The target is the bacterial phosphocarrier protein HPr.

Target sequence: MLSQEITIVNRLGLHARAAAQLVRMANEYPCDINLDKDGQISNAKSVMEVLMLGATSGTSLKISANGEKEDEALKAIIELFEARFNELE

Starting nanobody, numbered sequentially rather than by an antibody scheme: EVQVVESGGGLVQPGGSLRLSCAASGFSSSSVVLAMAWYRQAPGNQHERVAIIEIFGRTDYRDSVKGRFTISRDNAKNTGYLQMNSLKSEDTAVYYCATEAGDLLGGYDVPDYWGQGTQVTVSS

All structures and binding effects here are computed predictions, not laboratory measurements.

## Variant 1: F56M

Q: The starting design is the current lead, and its CDR2 residue F56 rests against target M48, L51 and M52. What does F56M do?

A: Predicted binding is weaker, and the edit is dropped. The variant cannot be placed reliably on HPr. Methionine is hydrophobic too, but its flexible chain probably covers this patch less well than a flat ring.

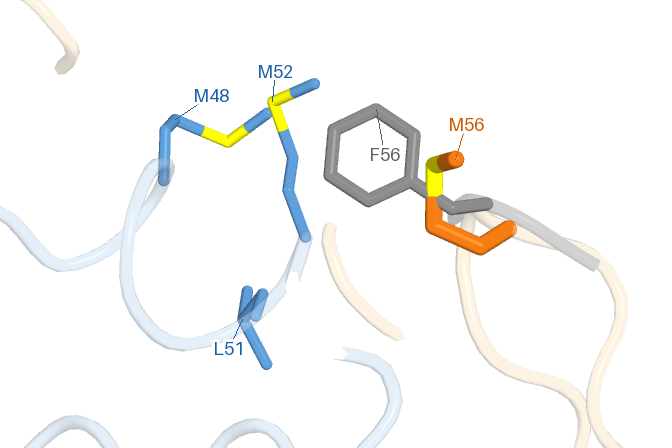
F56M beside target M48, L51 and M52, with the old side chain gray, the new one orange and target residues blue. Throughout, dashed lines are the polar contacts of just the one model drawn; the description keeps to bonds found in a majority of the models.

## Variant 2: E54N and R58W

Q: In CDR2, E54 touches target H15 and hydrogen-bonds to the A16 backbone. Binder R58 hydrogen-bonds to the target backbone at L12 and A55 and touches T56. How do E54N and R58W fare together?

A: Computed binding goes down, so neither is kept. No dependable binding geometry emerges. Shortening one side chain and replacing the other with a bulky ring may disrupt those hydrogen bonds, but either edit could be responsible.

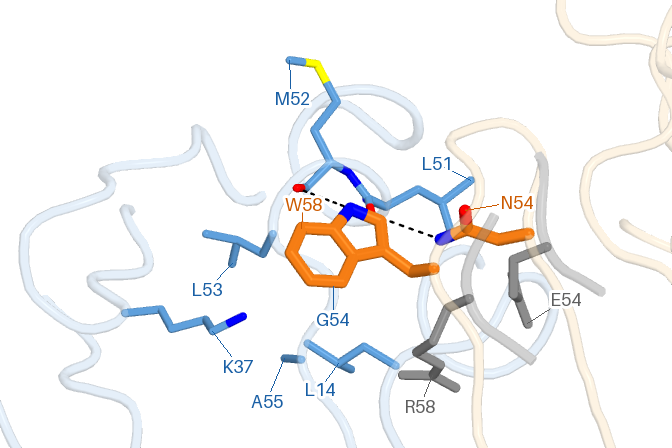
R58W and E54N with target L14, K37, L51, M52, L53, G54 and A55.

## Variant 3: I52G and G102I

Q: Binder I52 in CDR2 only grazes target L12, and G102 in CDR3 has no lasting contact. What follows from I52G with G102I?

A: Predicted binding is stronger, and this becomes the current lead. Binder G52 makes no steady contact, while I102 meets target V47 and binder E100 now touches target A16. Binder D60 and Y61 lose their salt bridge and backbone hydrogen bond, respectively, to target R11. The added packing may outweigh those losses, though neither edit is tested alone.

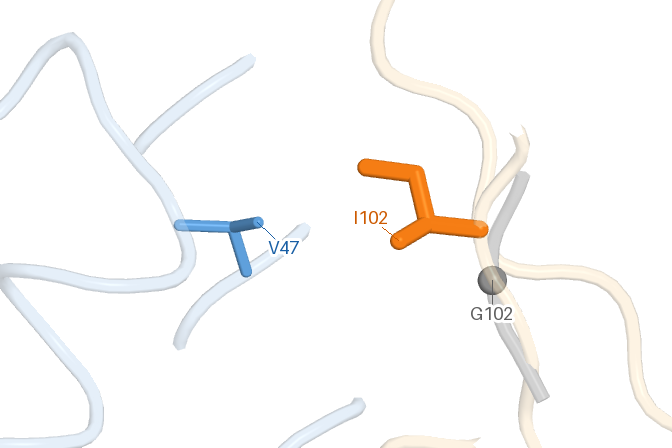
G102I beside target V47.

## Variant 4: L34I

Q: In CDR1, L34 lies against target A16, V47 and L51. Does L34I matter?

A: Computed binding is about the same, so L34 stays. Binder I34 touches target A16 and L51 but not V47. Elsewhere, binder I102 gains target M48, while binder R58, E100 and Y108 lose packing against target T56, A16 and R24, respectively. An aliphatic side chain of equal size seems tolerated.

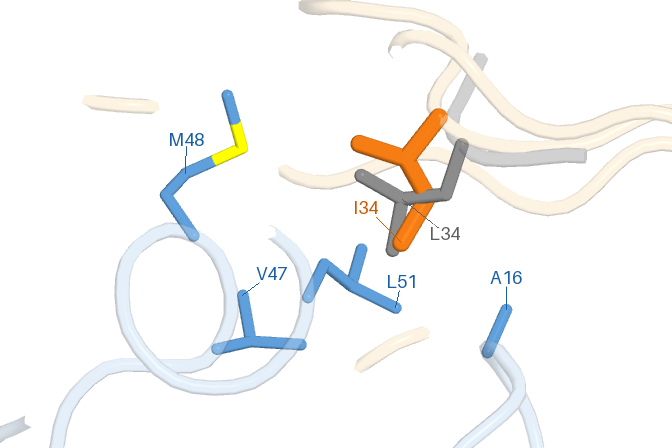
L34I among target A16, V47, M48 and L51.

## Variant 5: E100S and D112H

Q: CDR3 residues E100 and D112 both form salt bridges with target R17, and E100 also touches target A16. What happens with E100S and D112H?

A: Computed binding goes down sharply, and the pair is discarded. The bound arrangement is uncertain. The likely cause is that target R17 loses both acidic partners, although their contributions cannot be separated.

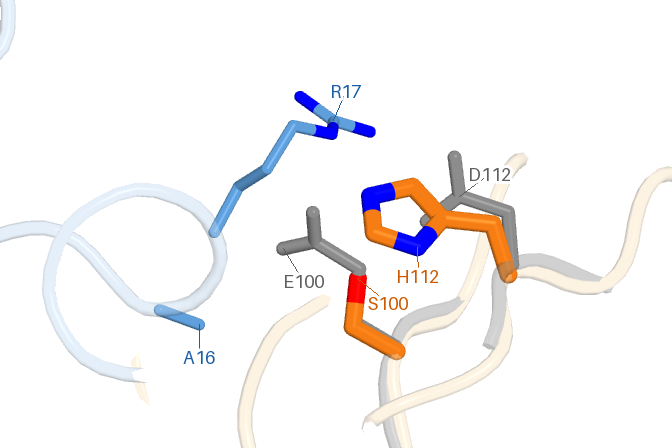
E100S and D112H overlaid on the earlier design's pose, with target A16 and R17.

## Variant 6: L34F

Q: Binder L34 sits on the nonpolar patch of target A16, V47 and L51. How does the aromatic edit L34F compare?

A: Predicted binding is much weaker, and leucine remains. No trustworthy complex is obtained. Since isoleucine is tolerated, the ring is probably too large or too rigid for the space.

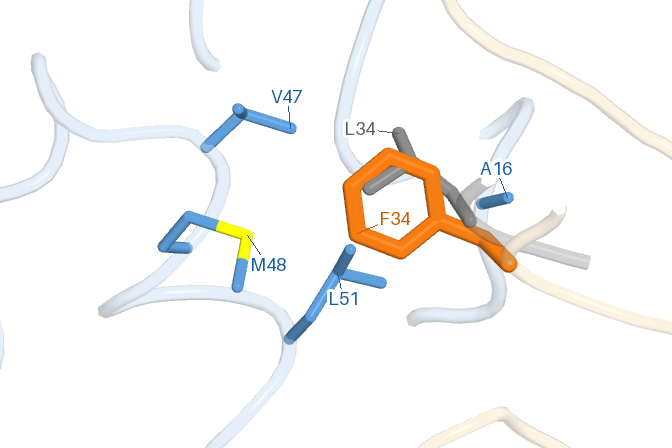
L34F with target A16, V47, M48 and L51.

## Variant 7: F56K and V110F

Q: Binder F56 covers target M48, L51 and M52, while V110 in CDR3 touches target A20. What do F56K and V110F do?

A: Computed binding falls steeply, and both are rejected. The new contacts cannot be assigned with confidence. Lysine would bring charge to a greasy patch, and phenylalanine may crowd the target helix at A20; either could hurt.

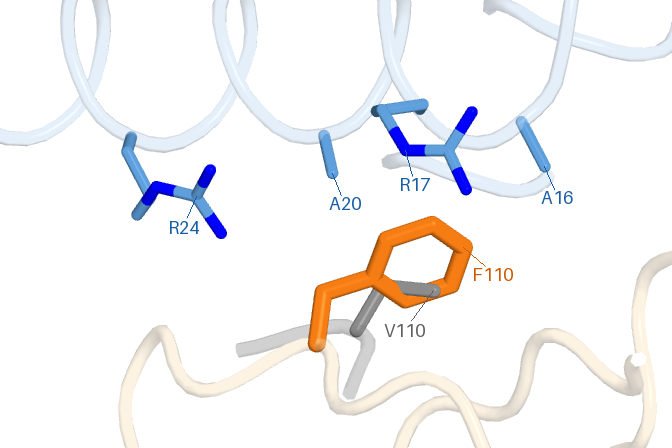
V110F overlaid on the earlier design's pose, with target A16, R17, A20 and R24.

## Variant 8: R58G

Q: Binder R58 hydrogen-bonds to the backbone of target L12 and A55 and leans on T56. What is the effect of R58G?

A: The result is weaker predicted binding, so arginine stays. Binder G58 has no persistent contact with HPr. Arginine's reach and hydrogen-bond donors probably help fasten the binder to these target loops.

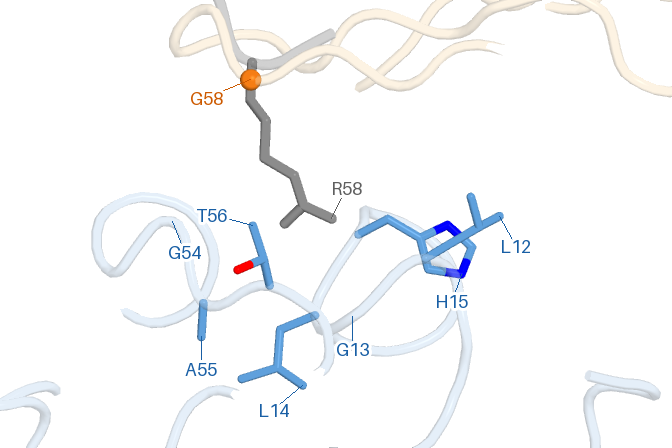
R58G with target L12, G13, L14, H15, G54, A55 and T56.

## Variant 9: D103N and P111D

Q: Neither D103 nor P111, both in CDR3, touches the target consistently. How does the binder respond to D103N with P111D?

A: Computed binding goes up, and both edits join the current lead. Neither new residue makes a steady contact, so the contacts do not explain the gain. Moving a negative charge and removing a proline might alter the loop's preferred shape.

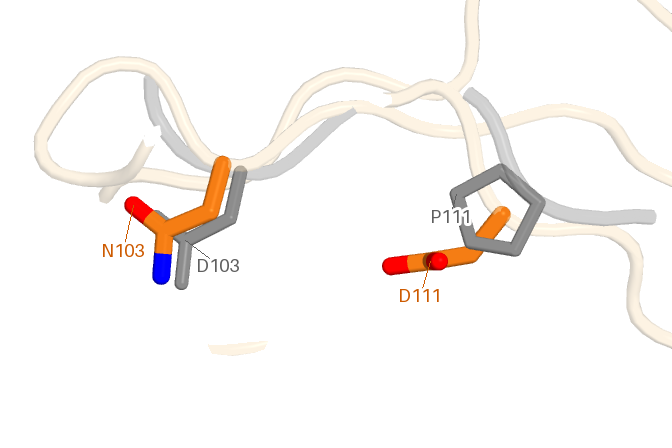
D103N and P111D, with no target residue near enough to draw.

## Variant 10: Y108H

Q: In CDR3, Y108 lies along target V23 and N27 and hydrogen-bonds to the latter. What does Y108H change?

A: Predicted binding holds roughly steady, and the current lead keeps tyrosine. Binder H108 touches the same two residues without the hydrogen bond, suggesting that ring packing matters more here than that bond.

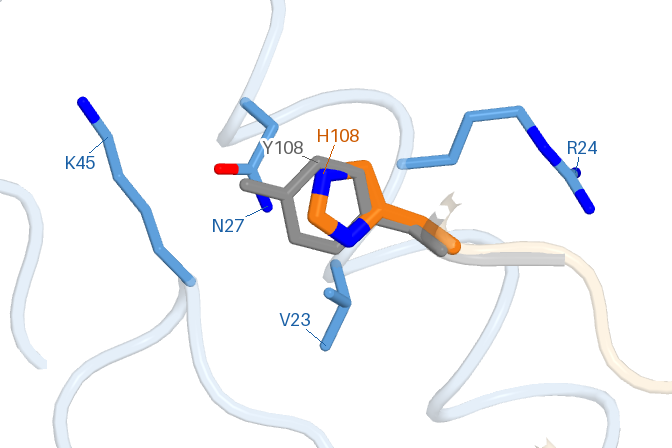
Y108H with target V23, R24, N27 and K45.

## Variant 11: E54I and Y108T

Q: Binder E54 engages target H15 and the A16 backbone, and binder Y108 meets target V23 and N27. What comes of E54I plus Y108T?

A: Predicted binding is far weaker, and neither edit carries forward. The binder's position is unresolved. Isoleucine's side chain cannot hydrogen-bond and threonine offers no ring, so either edit or both may contribute.

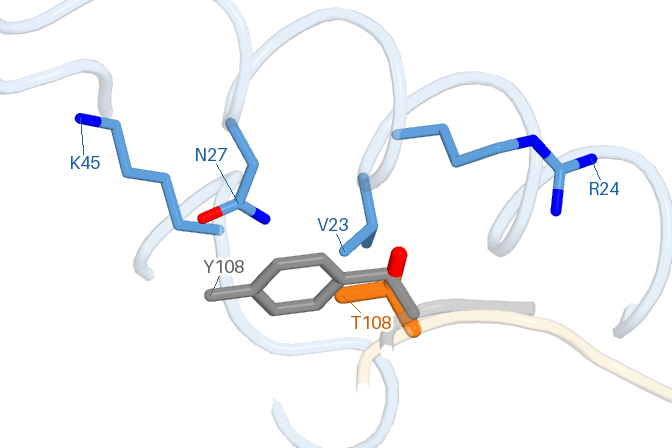
Y108T with target V23, R24, N27 and K45.

## Variant 12: E54W

Q: Binder E54 sits against target H15 while hydrogen-bonding to the A16 backbone. How does E54W perform alone?

A: Computed binding goes down by a large margin, leaving the current lead in place. There is no reliable bound structure to inspect. Tryptophan is probably too bulky to reproduce glutamate's approach to the target backbone.

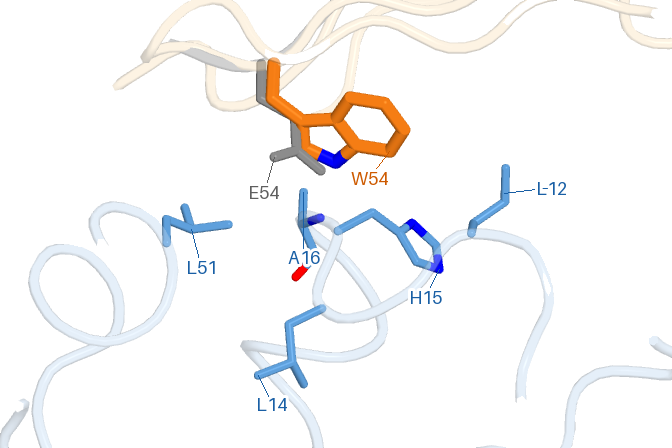
E54W with target L12, L14, H15, A16 and L51.

## Variant 13: F56H

Q: The ring of binder F56 contacts target M48, L51 and M52. What happens when F56H supplies a different ring?

A: Predicted binding weakens, and phenylalanine is retained. Binder H56 reaches only target M52, while binder V32 and R58 lose touch with target M48 and G54, respectively. The smaller, more polar ring appears to suit this hydrophobic surface less well.

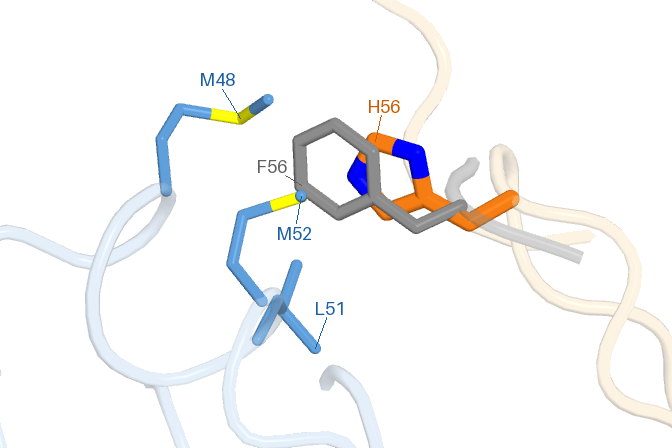
F56H beside target M48, L51 and M52.

## Variant 14: V32I and E54N

Q: In CDR1, V32 touches target M48, while binder E54 meets target H15 and the A16 backbone. What do V32I and E54N yield?

A: Computed binding goes down, and the pair is set aside. Binder I32 has no stable contact, and N54 only brushes target L51. Binder R58 loses its hold on target L12, A55 and T56 and sits near target K37, another positive charge. Asparagine may be too short to reach the target A16 backbone, though V32I could share the blame.

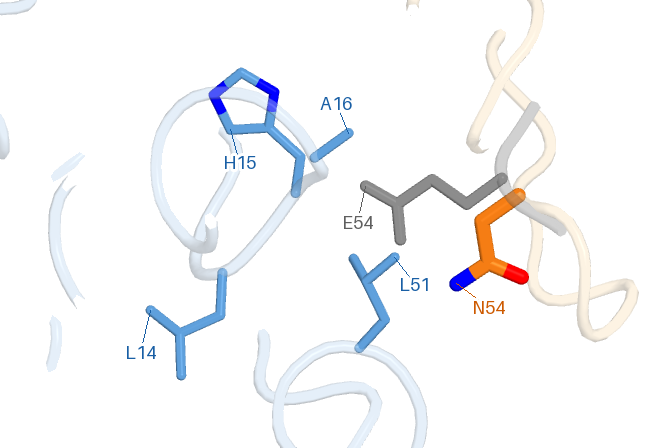
E54N with target L14, H15, A16 and L51.

## Variant 15: L34R

Q: In the current lead, L34 nestles against target V47 and L51. What does L34R do?

A: Much weaker predicted binding rules this edit out. No convincing placement on HPr is found. A long, charged side chain probably fits poorly against this nonpolar patch.

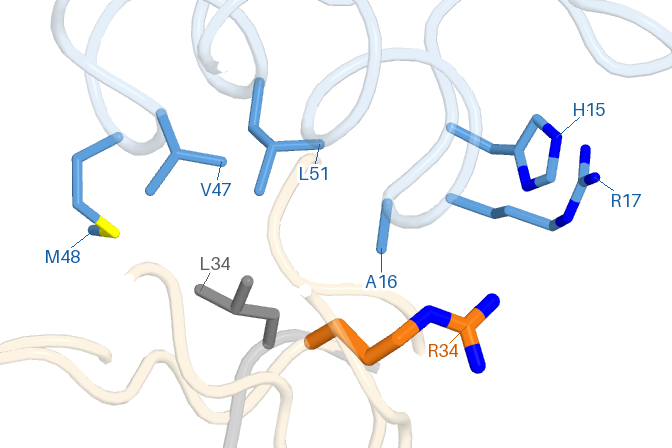
L34R with target H15, A16, R17, V47, M48 and L51.

## Variant 16: E54Q

Q: Binder E54 contacts target H15 and hydrogen-bonds to the A16 backbone. What is the effect of E54Q?

A: Predicted binding is stronger, making this the current lead. Binder Q54 preserves both interactions, while binder I102 loses contact with target V47. No added contact explains the gain. Glutamine keeps glutamate's reach without its charge, which may make it less costly to bury.

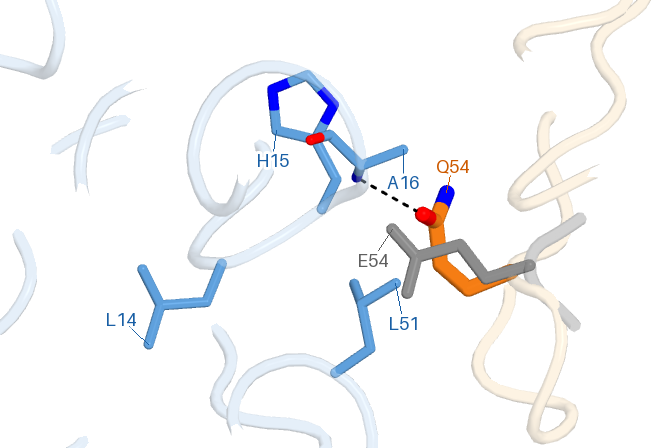
E54Q with target L14, H15, A16 and L51.

## Variant 17: F56W

Q: Binder F56 still spans target M48, L51 and M52. How does F56W fare?

A: Computed binding drops, so the edit is not adopted. Binder W56 touches all three residues and adds a hydrogen bond to the target M48 backbone, so the contacts alone do not account for the loss. The larger ring may fit with some strain.

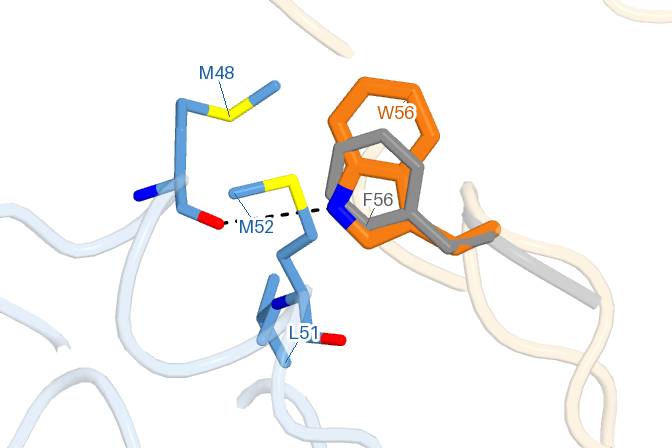
F56W beside target M48, L51 and M52.

## Variant 18: F56L and D109S

Q: Binder F56 rests on target M48, L51 and M52, and D109 in CDR3 forms a salt bridge with target R24. What follows from F56L with D109S?

A: Predicted binding is far weaker, and the current lead stands. The complex is too uncertain to read contacts from. Losing the ring and the acidic partner of target R24 could each contribute.

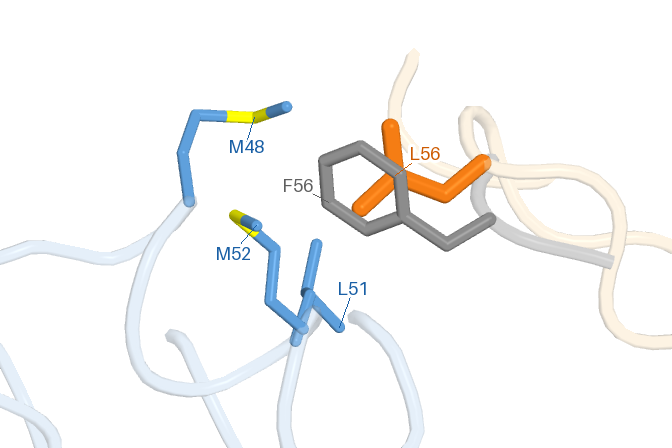
F56L beside target M48, L51 and M52.

## The resulting design

The best design is variant 16, carrying I52G, E54Q, G102I, D103N and P111D. Its predicted binding is much stronger than the starting nanobody's, and its interface is modelled with moderate confidence.

Final sequence: EVQVVESGGGLVQPGGSLRLSCAASGFSSSSVVLAMAWYRQAPGNQHERVAGIQIFGRTDYRDSVKGRFTISRDNAKNTGYLQMNSLKSEDTAVYYCATEAINLLGGYDVDDYWGQGTQVTVSS

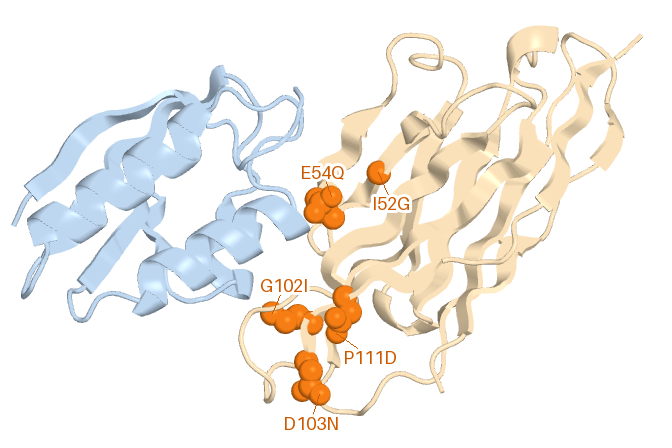
The whole final complex, with the target pale blue, the binder pale orange and side chains that differ from the start as orange spheres.

## What HPr wants from a binder

The predictions favor closely sized hydrophobic side chains against the target helix bearing V47, M48, L51 and M52. Binder position 56 does best with phenylalanine, ahead of methionine, histidine and tryptophan. Position 34 accepts leucine or isoleucine, but not phenylalanine or arginine.

At the target backbone, they favor polar side chains with enough reach: glutamine at binder 54 for target A16, and arginine at binder 58 for target L12 and A55. In CDR3, they favor keeping E100 and D112 opposite target R17, and D109 opposite target R24, although that evidence comes from paired edits. Tyrosine or histidine serves at binder 108, against target V23 and N27. The pairs I52G with G102I and D103N with P111D also raise computed binding, though none of these residues has a steady contact in the final complex.

The predictions argue against bulk or charge at binder 34, replacing its F56, shortening or enlarging residue 54, removing the R58 side chain, and stripping away the acids that face the target's arginines.